Biochemist: What are the two sequences?

Structural biologist: The target is a HigB family toxin from a type II toxin-antitoxin system of Cytophagales: MKRIISKKTLIDFANKHASSKQVLELWYDDVKSAKWINFNDIIYDYPSADVLNNHRVCFNIGGNKFRLIATINFRFSTVRINFIGTHAEYDKIKNASTIEKY

The starting design is an 85-residue minibinder: NHMTRRELRRLLRRTERGLAVVLPQSQRVRAELNRLEAAAEAGDPAARSPAGRAERARLRAEIRRLVRELDTLFNIQMEVEELLA

Backbone model:
């Protein structure tokens, strides 16, 4: 993907959750290298990910320790991070399709 | 090739109705797969059996099929919304 908005969001979360740093760096690099054209390509690479409404995907990161919600624009090859949190924080979300929490 | 605005709005409503069916269906299949994966990790003999492994494989294939359907519906929705903008 051409753009991930934003790497700062991941750095800020990793500063608060040191155990997430390496797995988020790996996720970032994998997504940056990926040539996804649809959600099926994402699920092929991330079989545990969930496709949500509003062109979003919820990724499981760090063996199910963390959840990352991103909005995917395949036309512009852009990944926008809407949420990153622990599994417990994700379970408290009322609407994963509309949340904006960095 | 040239749909009217009325035809585009009708297609958008039909597409949104499709999403309202397929998204919950995909979520239900994912929830069942997660349940069976958790049971297998916990050592449940039925979940770890050949039949349990086959059922998890079937649910994974169903998720991929439903995601292909979502890809189609989301592409139509995006194109129609752009034309109506």
């Amino acid at each position: 993907m051409k753009r991930i908005i934003s790497k700062k969001t991941l750095i800020d979360f990793a500063n608060k959750h040191a155990s997430s740093k390496q797995v988020l760096e790996l996720w970032y690099d994998d997504v940056k290298s990926a040539k996804w054209i649809n959600f099926n390509d994402i699920i092929y690479d991330y079989p545990s990910a969930d496709v949500l409404n509003n062109h979003r995907v919820c990724f499981n990161i760090g063996g199910n320790k963390f959840r990352l919600i991103a909005t995917i624009n395949f036309r512009f090859s852009t990944v926008r991070i809407n949420f990153i949190g622990t599994h417990a924080e994700y379970d408290k979300i009322k609407n994963a399709s509309t949340i904006e929490k960095y | 090739n040239h749909m009217t605005r009325r035809e585009l709005r009708r297609l958008l409503r039909r597409t949104e109705r499709g999403l309202a069916v397929v998204l919950p269906q995909s979520q239900r299949v994912r929830a069942e797969l997660n349940r069976l994966e958790a049971a297998a990790e916990a050592g449940d003999p039925a979940a770890r059996s050949p039949a349990g492994r086959a059922e998890r494989a079937r649910l994974r294939a169903e998720i991929r099929r439903l995601v292909r359907e979502l890809d189609t519906l989301f592409n139509i929705q995006m194109e129609v919304e752009e034309l109506l903008a």

Biochemist: Where do they meet?

Structural biologist: Two binder helices face a target surface made of a helix carrying Phe39, Asn40 and Ile43, a strand from Asp50 to Asn53, and loop residues including Asn38, Pro47, His55 and Arg75. All structures and binding changes here come from computer prediction, not laboratory measurement. Each round alters the template, meaning the best binder so far.

Biochemist: Does p.Leu23Gln favour or disfavour complex formation?

Structural biologist: It is predicted to disfavour it strongly. Leu23, on the binder's first helix, rests against the target's Leu52 and Asn53; with glutamine, no reliable binding arrangement emerges. A polar amide probably cannot replace that hydrophobic contact.

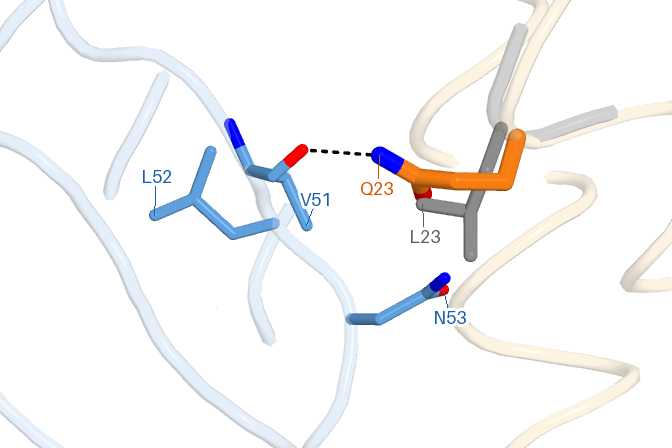
Binder substitution p.Leu23Gln beside target Val51, Leu52 and Asn53, with the old side chain gray, the new one orange and target residues blue. Only one of the repeated predictions is pictured each time, with dashes for its possible hydrogen bonds; a bond that most other predictions lack is treated as absent in the text.

Biochemist: What is the expected effect of p.Leu23His/p.Arg30Val/p.Val67Phe?

Structural biologist: Binding is expected to fall sharply, and the binder's placement becomes uncertain. Besides replacing Leu23, this removes Arg30, which hydrogen-bonds to the backbone of target Pro47 and Ala49 and forms a salt bridge with Asp50. It also enlarges Val67, nestled on the second helix against target Phe39, Asn40, Ile43 and Val51. Any of the three could be responsible.

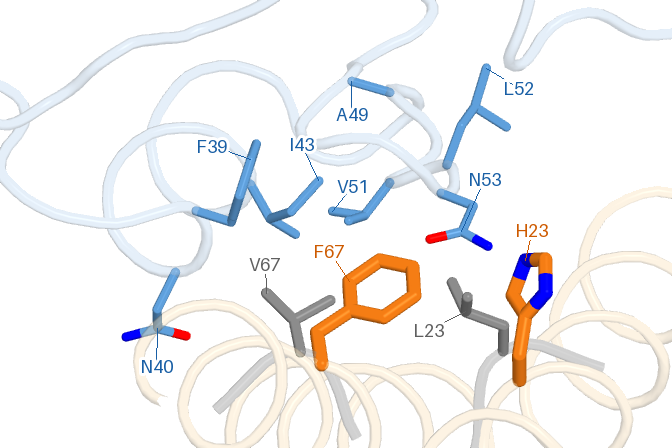
Substitutions p.Leu23His and p.Val67Phe, overlaid on the earlier pose, near target Phe39, Ile43, Val51 and Leu52.

Biochemist: Is binding lower or higher after p.Ser26Asn?

Structural biologist: Higher, by prediction, so this becomes the template. Ser26, on the first helix, has no consistent target contact, whereas asparagine just reaches the target's Asp50 and Val51. The longer polar side chain may suit the strand's edge, though the contact is light.

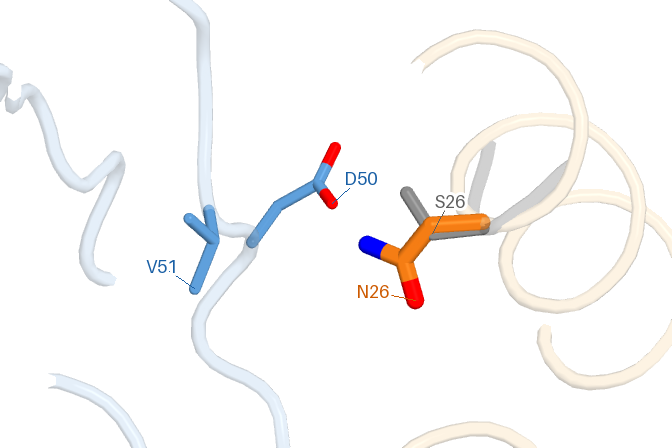
Substitution p.Ser26Asn beside target Asp50 and Val51.

Biochemist: Is the complex favoured by p.Leu23Phe/p.Arg64Lys/p.Asp71Arg?

Structural biologist: It is heavily disfavoured in the prediction, with no dependable pose. In the template, Leu23 lies against target Asn53, and Arg64 grazes Asn40 and Ile43. Asp71, on the second helix, contacts target Asn38 and Phe39 and hydrogen-bonds to the backbone of Phe39 and Asn40. Arginine cannot accept such bonds, making it a plausible but unproven culprit.

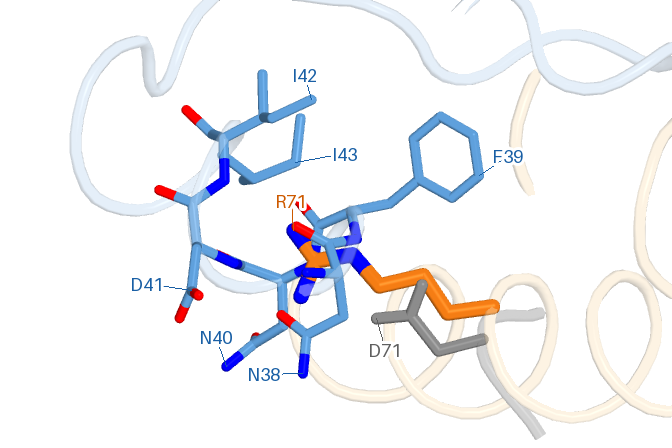
Substitution p.Asp71Arg, overlaid on the earlier pose, near target Asn38, Phe39 and Asn40.

Biochemist: What should p.Val67Leu/p.Asp71Met/p.Phe74Thr do?

Structural biologist: It is expected to diminish binding greatly, leaving no credible docking. All three binder residues normally touch the target's Phe39, and Phe74 also meets His55. Added bulk, a lost carboxylate and a lost aromatic ring could each disturb this patch.

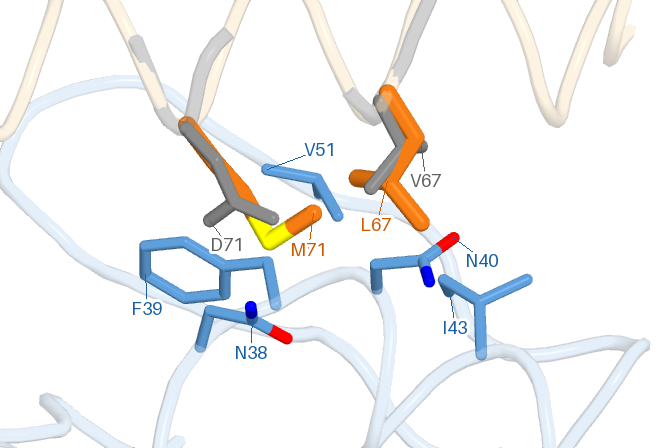
Substitutions p.Val67Leu and p.Asp71Met, overlaid on the earlier pose, near target Phe39, Asn40, Ile43 and Val51.

Biochemist: Lower or higher with p.Thr4Ser/p.Phe74Trp/p.Gln77Lys?

Structural biologist: Predicted binding is much lower. Binder position 4, in a loop, makes no regular contact either way. Tryptophan keeps the contacts with target Phe39 and His55 and adds Val51, while lysine loses Gln77's faint touch on His55. The larger ring may fit awkwardly, or the new charge may be unwelcome; the contacts do not settle it.

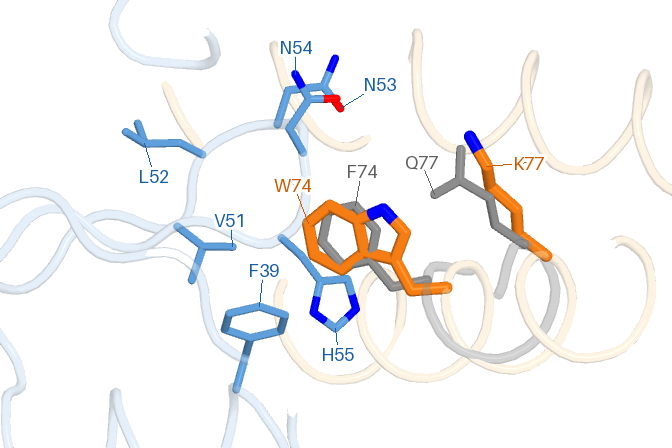
Substitutions p.Phe74Trp and p.Gln77Lys near target Phe39, Val51 and His55.

Biochemist: Does p.Asn26Trp/p.Arg64Val/p.Asp71Ser favour the complex?

Structural biologist: The prediction strongly disfavours it and cannot place the binder with confidence. Two lightly contacting positions change, one to a bulky ring. Serine is also shorter than Asp71 and uncharged, so it may engage the target backbone poorly, but these effects cannot be separated.

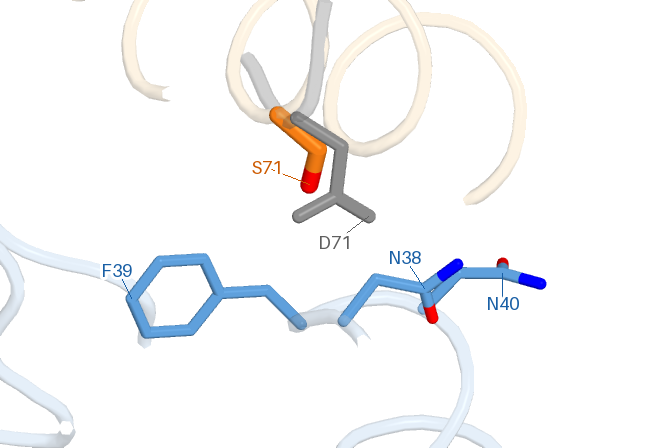
Substitution p.Asp71Ser, overlaid on the earlier pose, near target Asn38, Phe39 and Asn40.

Biochemist: What is expected of p.Asp71Asn alone?

Structural biologist: It is expected to diminish binding. Asparagine keeps the backbone bond to target Phe39 and still bonds to Asn40, but no longer to its backbone, and the Asn38 contact goes. New hydrogen bonds to Asn40 involving binder residues 64 and 68 do not compensate. Target Phe39 and Asn40 begin a helix, where exposed backbone NH groups typically welcome a negative charge, so I infer that the carboxylate matters.

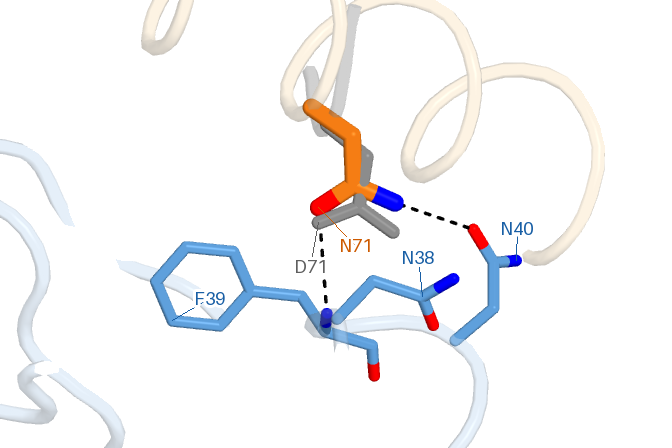
Substitution p.Asp71Asn beside target Asn38, Phe39 and Asn40.

Biochemist: Does binding rise or fall with p.Arg68Lys/p.Asp71Lys/p.Glu82Asp?

Structural biologist: It falls steeply in the model, and no trustworthy complex results. Binder Arg68 normally leans on target Asn40, and Glu82 forms a salt bridge with target Arg75. Shortening that acid might strain the bridge, while lysine at 71 reverses the charge facing the target helix. Neither is tested alone here.

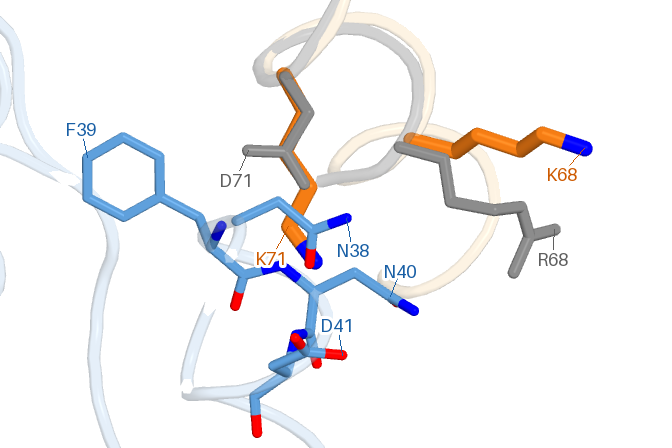
Substitutions p.Arg68Lys and p.Asp71Lys, overlaid on the earlier pose, near target Asn38, Phe39, Asn40 and Asp41.

Biochemist: Is complex formation favoured or disfavoured by p.Arg68Ala?

Structural biologist: Neither; the prediction is about the same, and the template stays. Alanine gives up the arginine's contact with target Asn40, which apparently contributes little.

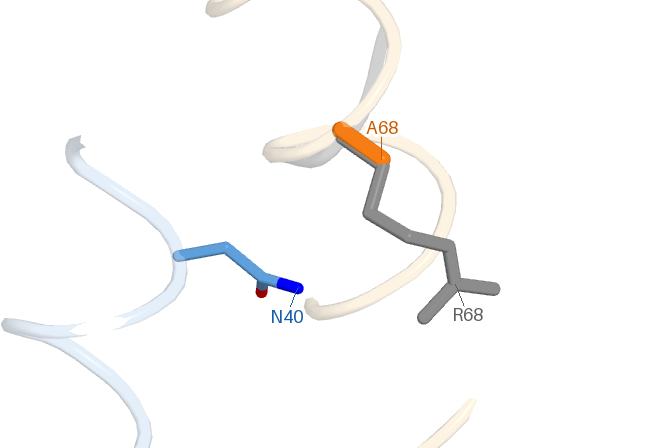
Substitution p.Arg68Ala beside target Asn40.

Biochemist: What effect should p.Val29Ala have?

Structural biologist: Essentially none is expected, and it is not kept. Neither side chain at this first-helix position engages the target.

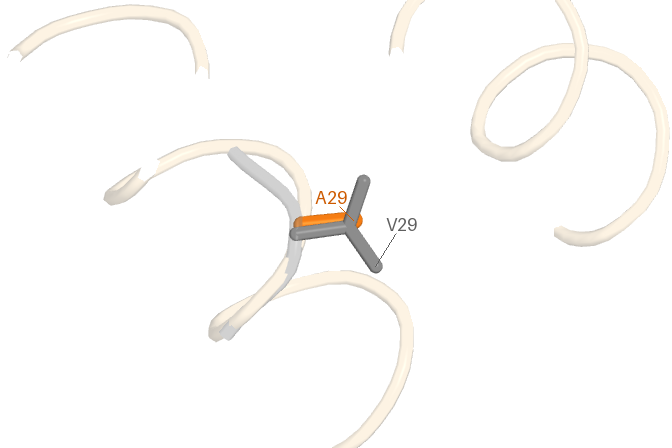
Substitution p.Val29Ala, with no target residue close enough to draw.

Biochemist: Is binding higher or lower after p.Gln77Met?

Structural biologist: Lower, as modelled. Gln77, on the second helix, brushes the target's His55, and methionine does not. A neutral amide may suit this edge, although so slight a contact is a thin explanation.

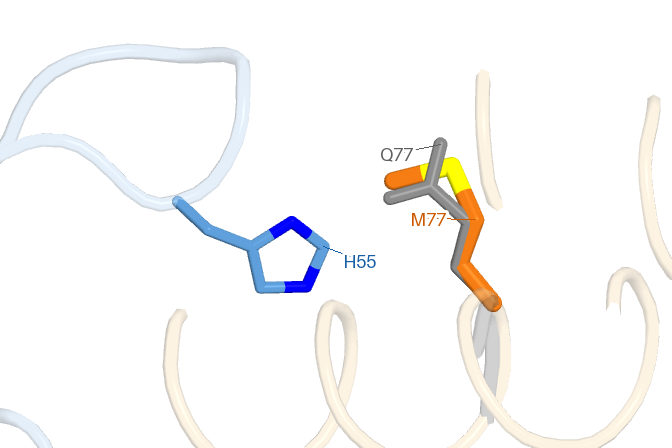
Substitution p.Gln77Met beside target His55.

Biochemist: Does p.Gln27His/p.Arg56His/p.Arg68Ala favour or disfavour the complex?

Structural biologist: It is predicted to favour it, and all three substitutions enter the template. His27 lightly touches target Asp50, where glutamine had no lasting contact. Binder position 56 remains out of contact, Ala68 only skims target Asn40, and binder Arg60 now settles against target Pro47. Since p.Arg68Ala alone was neutral, the gain probably involves one or both histidines, or the combination.

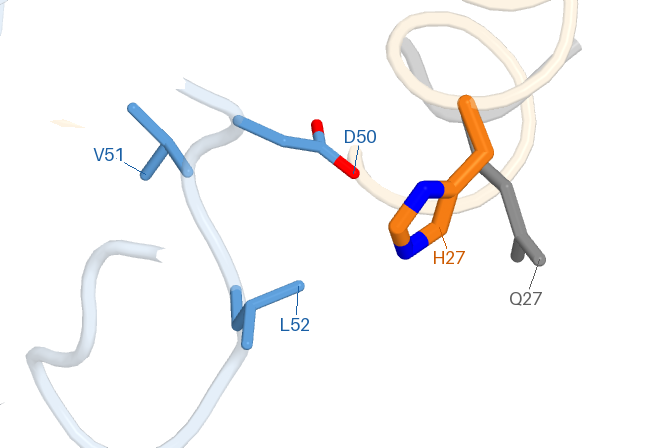
Substitution p.Gln27His near target Asp50, Val51 and Leu52.

Biochemist: What is the expected effect of p.Arg64Ile/p.Leu70Arg/p.Asp71Leu?

Structural biologist: A large loss of predicted binding, with no convincing pose. Arg64 only grazes target Asn40 and Tyr44, but Leu70 sits against Val51. Putting a charge on that hydrophobic spot and a hydrocarbon in place of Asp71 plausibly mismatches both.

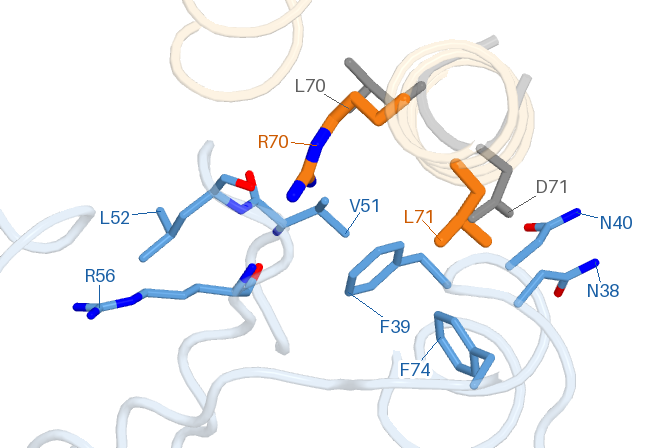
Substitutions p.Leu70Arg and p.Asp71Leu, overlaid on the earlier pose, near target Phe39, Asn40 and Val51.

Biochemist: Lower or higher after p.Ala31Gln?

Structural biologist: Neither; computed binding is essentially unchanged, so the template stands. Both alanine and glutamine at this first-helix position stay clear of the target.

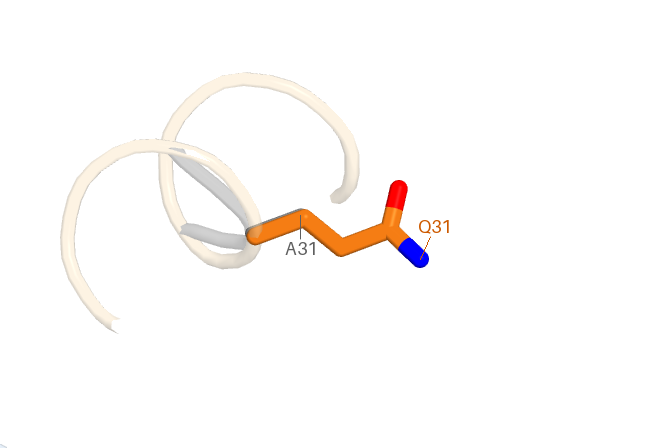
Substitution p.Ala31Gln, with no target residue close enough to draw.

Biochemist: Is the complex favoured by p.Glu37Asp/p.Arg60Lys/p.Leu70Met?

Structural biologist: It is disfavoured in the prediction. Asp37 loses the glutamate's marginal contact with target Ser48, Lys60 has less contact with Pro47 than arginine did, and Met70 still meets Val51. Binder Asn26 gains a hydrogen bond to target Asp50, yet small losses of fit may outweigh it. No single substitution can be blamed.

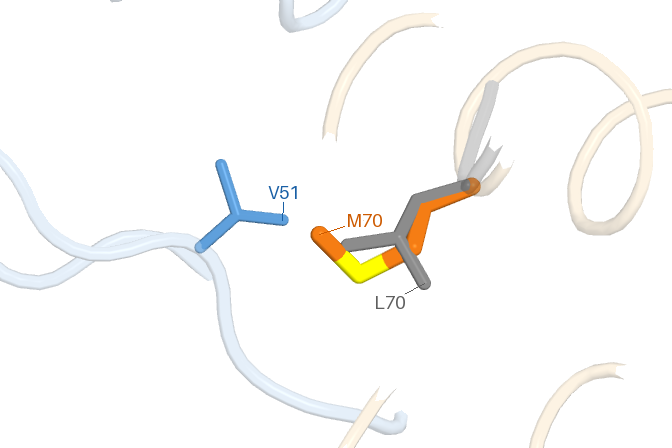
Substitution p.Leu70Met beside target Val51.

Biochemist: What should p.Asp71Glu do to binding?

Structural biologist: It is expected to diminish it. Glutamate retains the charge, the contacts with target Asn38 and Phe39, and the bond to Phe39's backbone, but loses the bond to Asn40's backbone. Hydrogen bonds gained by binder Asn26 and Arg64 do not make up for it. Asparagine lost that same backbone bond, suggesting that aspartate's length and charge both matter.

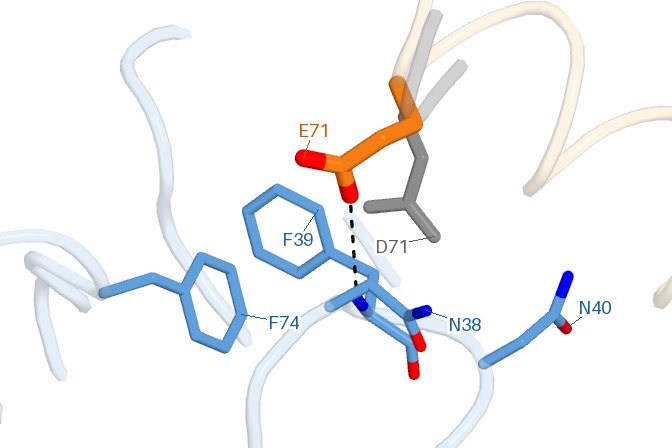
Substitution p.Asp71Glu beside target Asn38, Phe39 and Asn40.

Biochemist: Is binding lower or higher with p.Ile63Tyr/p.Val67Trp/p.Met78Gln?

Structural biologist: Far lower by prediction, and the pose is unresolved. In the template, Ile63 just touches target Ile43, and Met78 rests on His55. Tryptophan may overfill Val67's niche, consistent with the other variants enlarging that residue, though each carried additional substitutions.

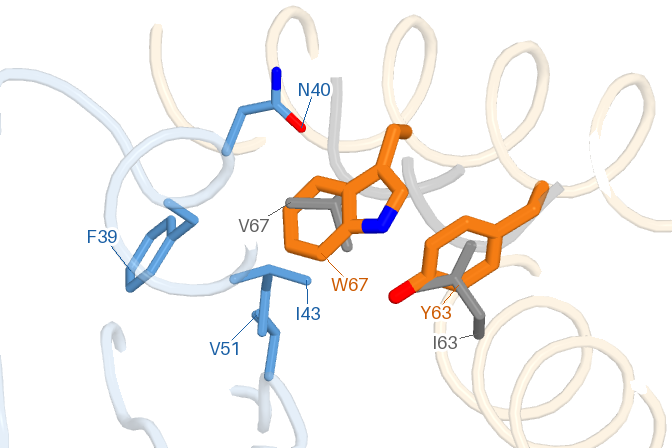
Substitutions p.Ile63Tyr and p.Val67Trp, overlaid on the earlier pose, near target Phe39, Asn40, Ile43 and Val51.

Biochemist: Which design is best overall?

Structural biologist: The one carrying p.Ser26Asn/p.Gln27His/p.Arg56His/p.Arg68Ala. Its predicted binding improves on the start, and its interface is modelled with confidence: NHMTRRELRRLLRRTERGLAVVLPQNHRVRAELNRLEAAAEAGDPAARSPAGRAEHARLRAEIRRLVAELDTLFNIQMEVEELLA

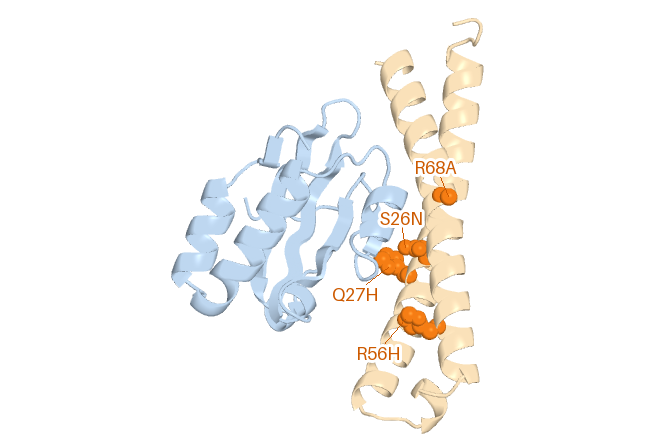
The whole final complex, target pale blue and binder pale orange, with side chains that differ from the start as orange spheres.

Biochemist: So what does this target want from a binder?

Structural biologist: The predictions favour aspartate at binder position 71, bonding to the backbone of target Phe39 and Asn40, and hydrophobic leucine at 23 against Leu52 and Asn53. Single substitutions support both. With evidence only from combined changes, they also favour compact Val67 and Leu70 against target Val51, Phe74 against Phe39 and His55, and Met78 on His55. Around these, Arg30 bonds to the target backbone at Pro47 and Ala49, Arg60 rests on Pro47, and Glu82 pairs with Arg75.

The predicted gains come from the margins, with asparagine at 26 near target Asp50 and, less certainly, histidine at 27. Binder positions 29, 31 and 68 tolerate the changes tried, while 77 does best as glutamine. The predictions argue against replacing Asp71, even conservatively, against making position 23 polar, and probably against bulk at 67 or charge at 70.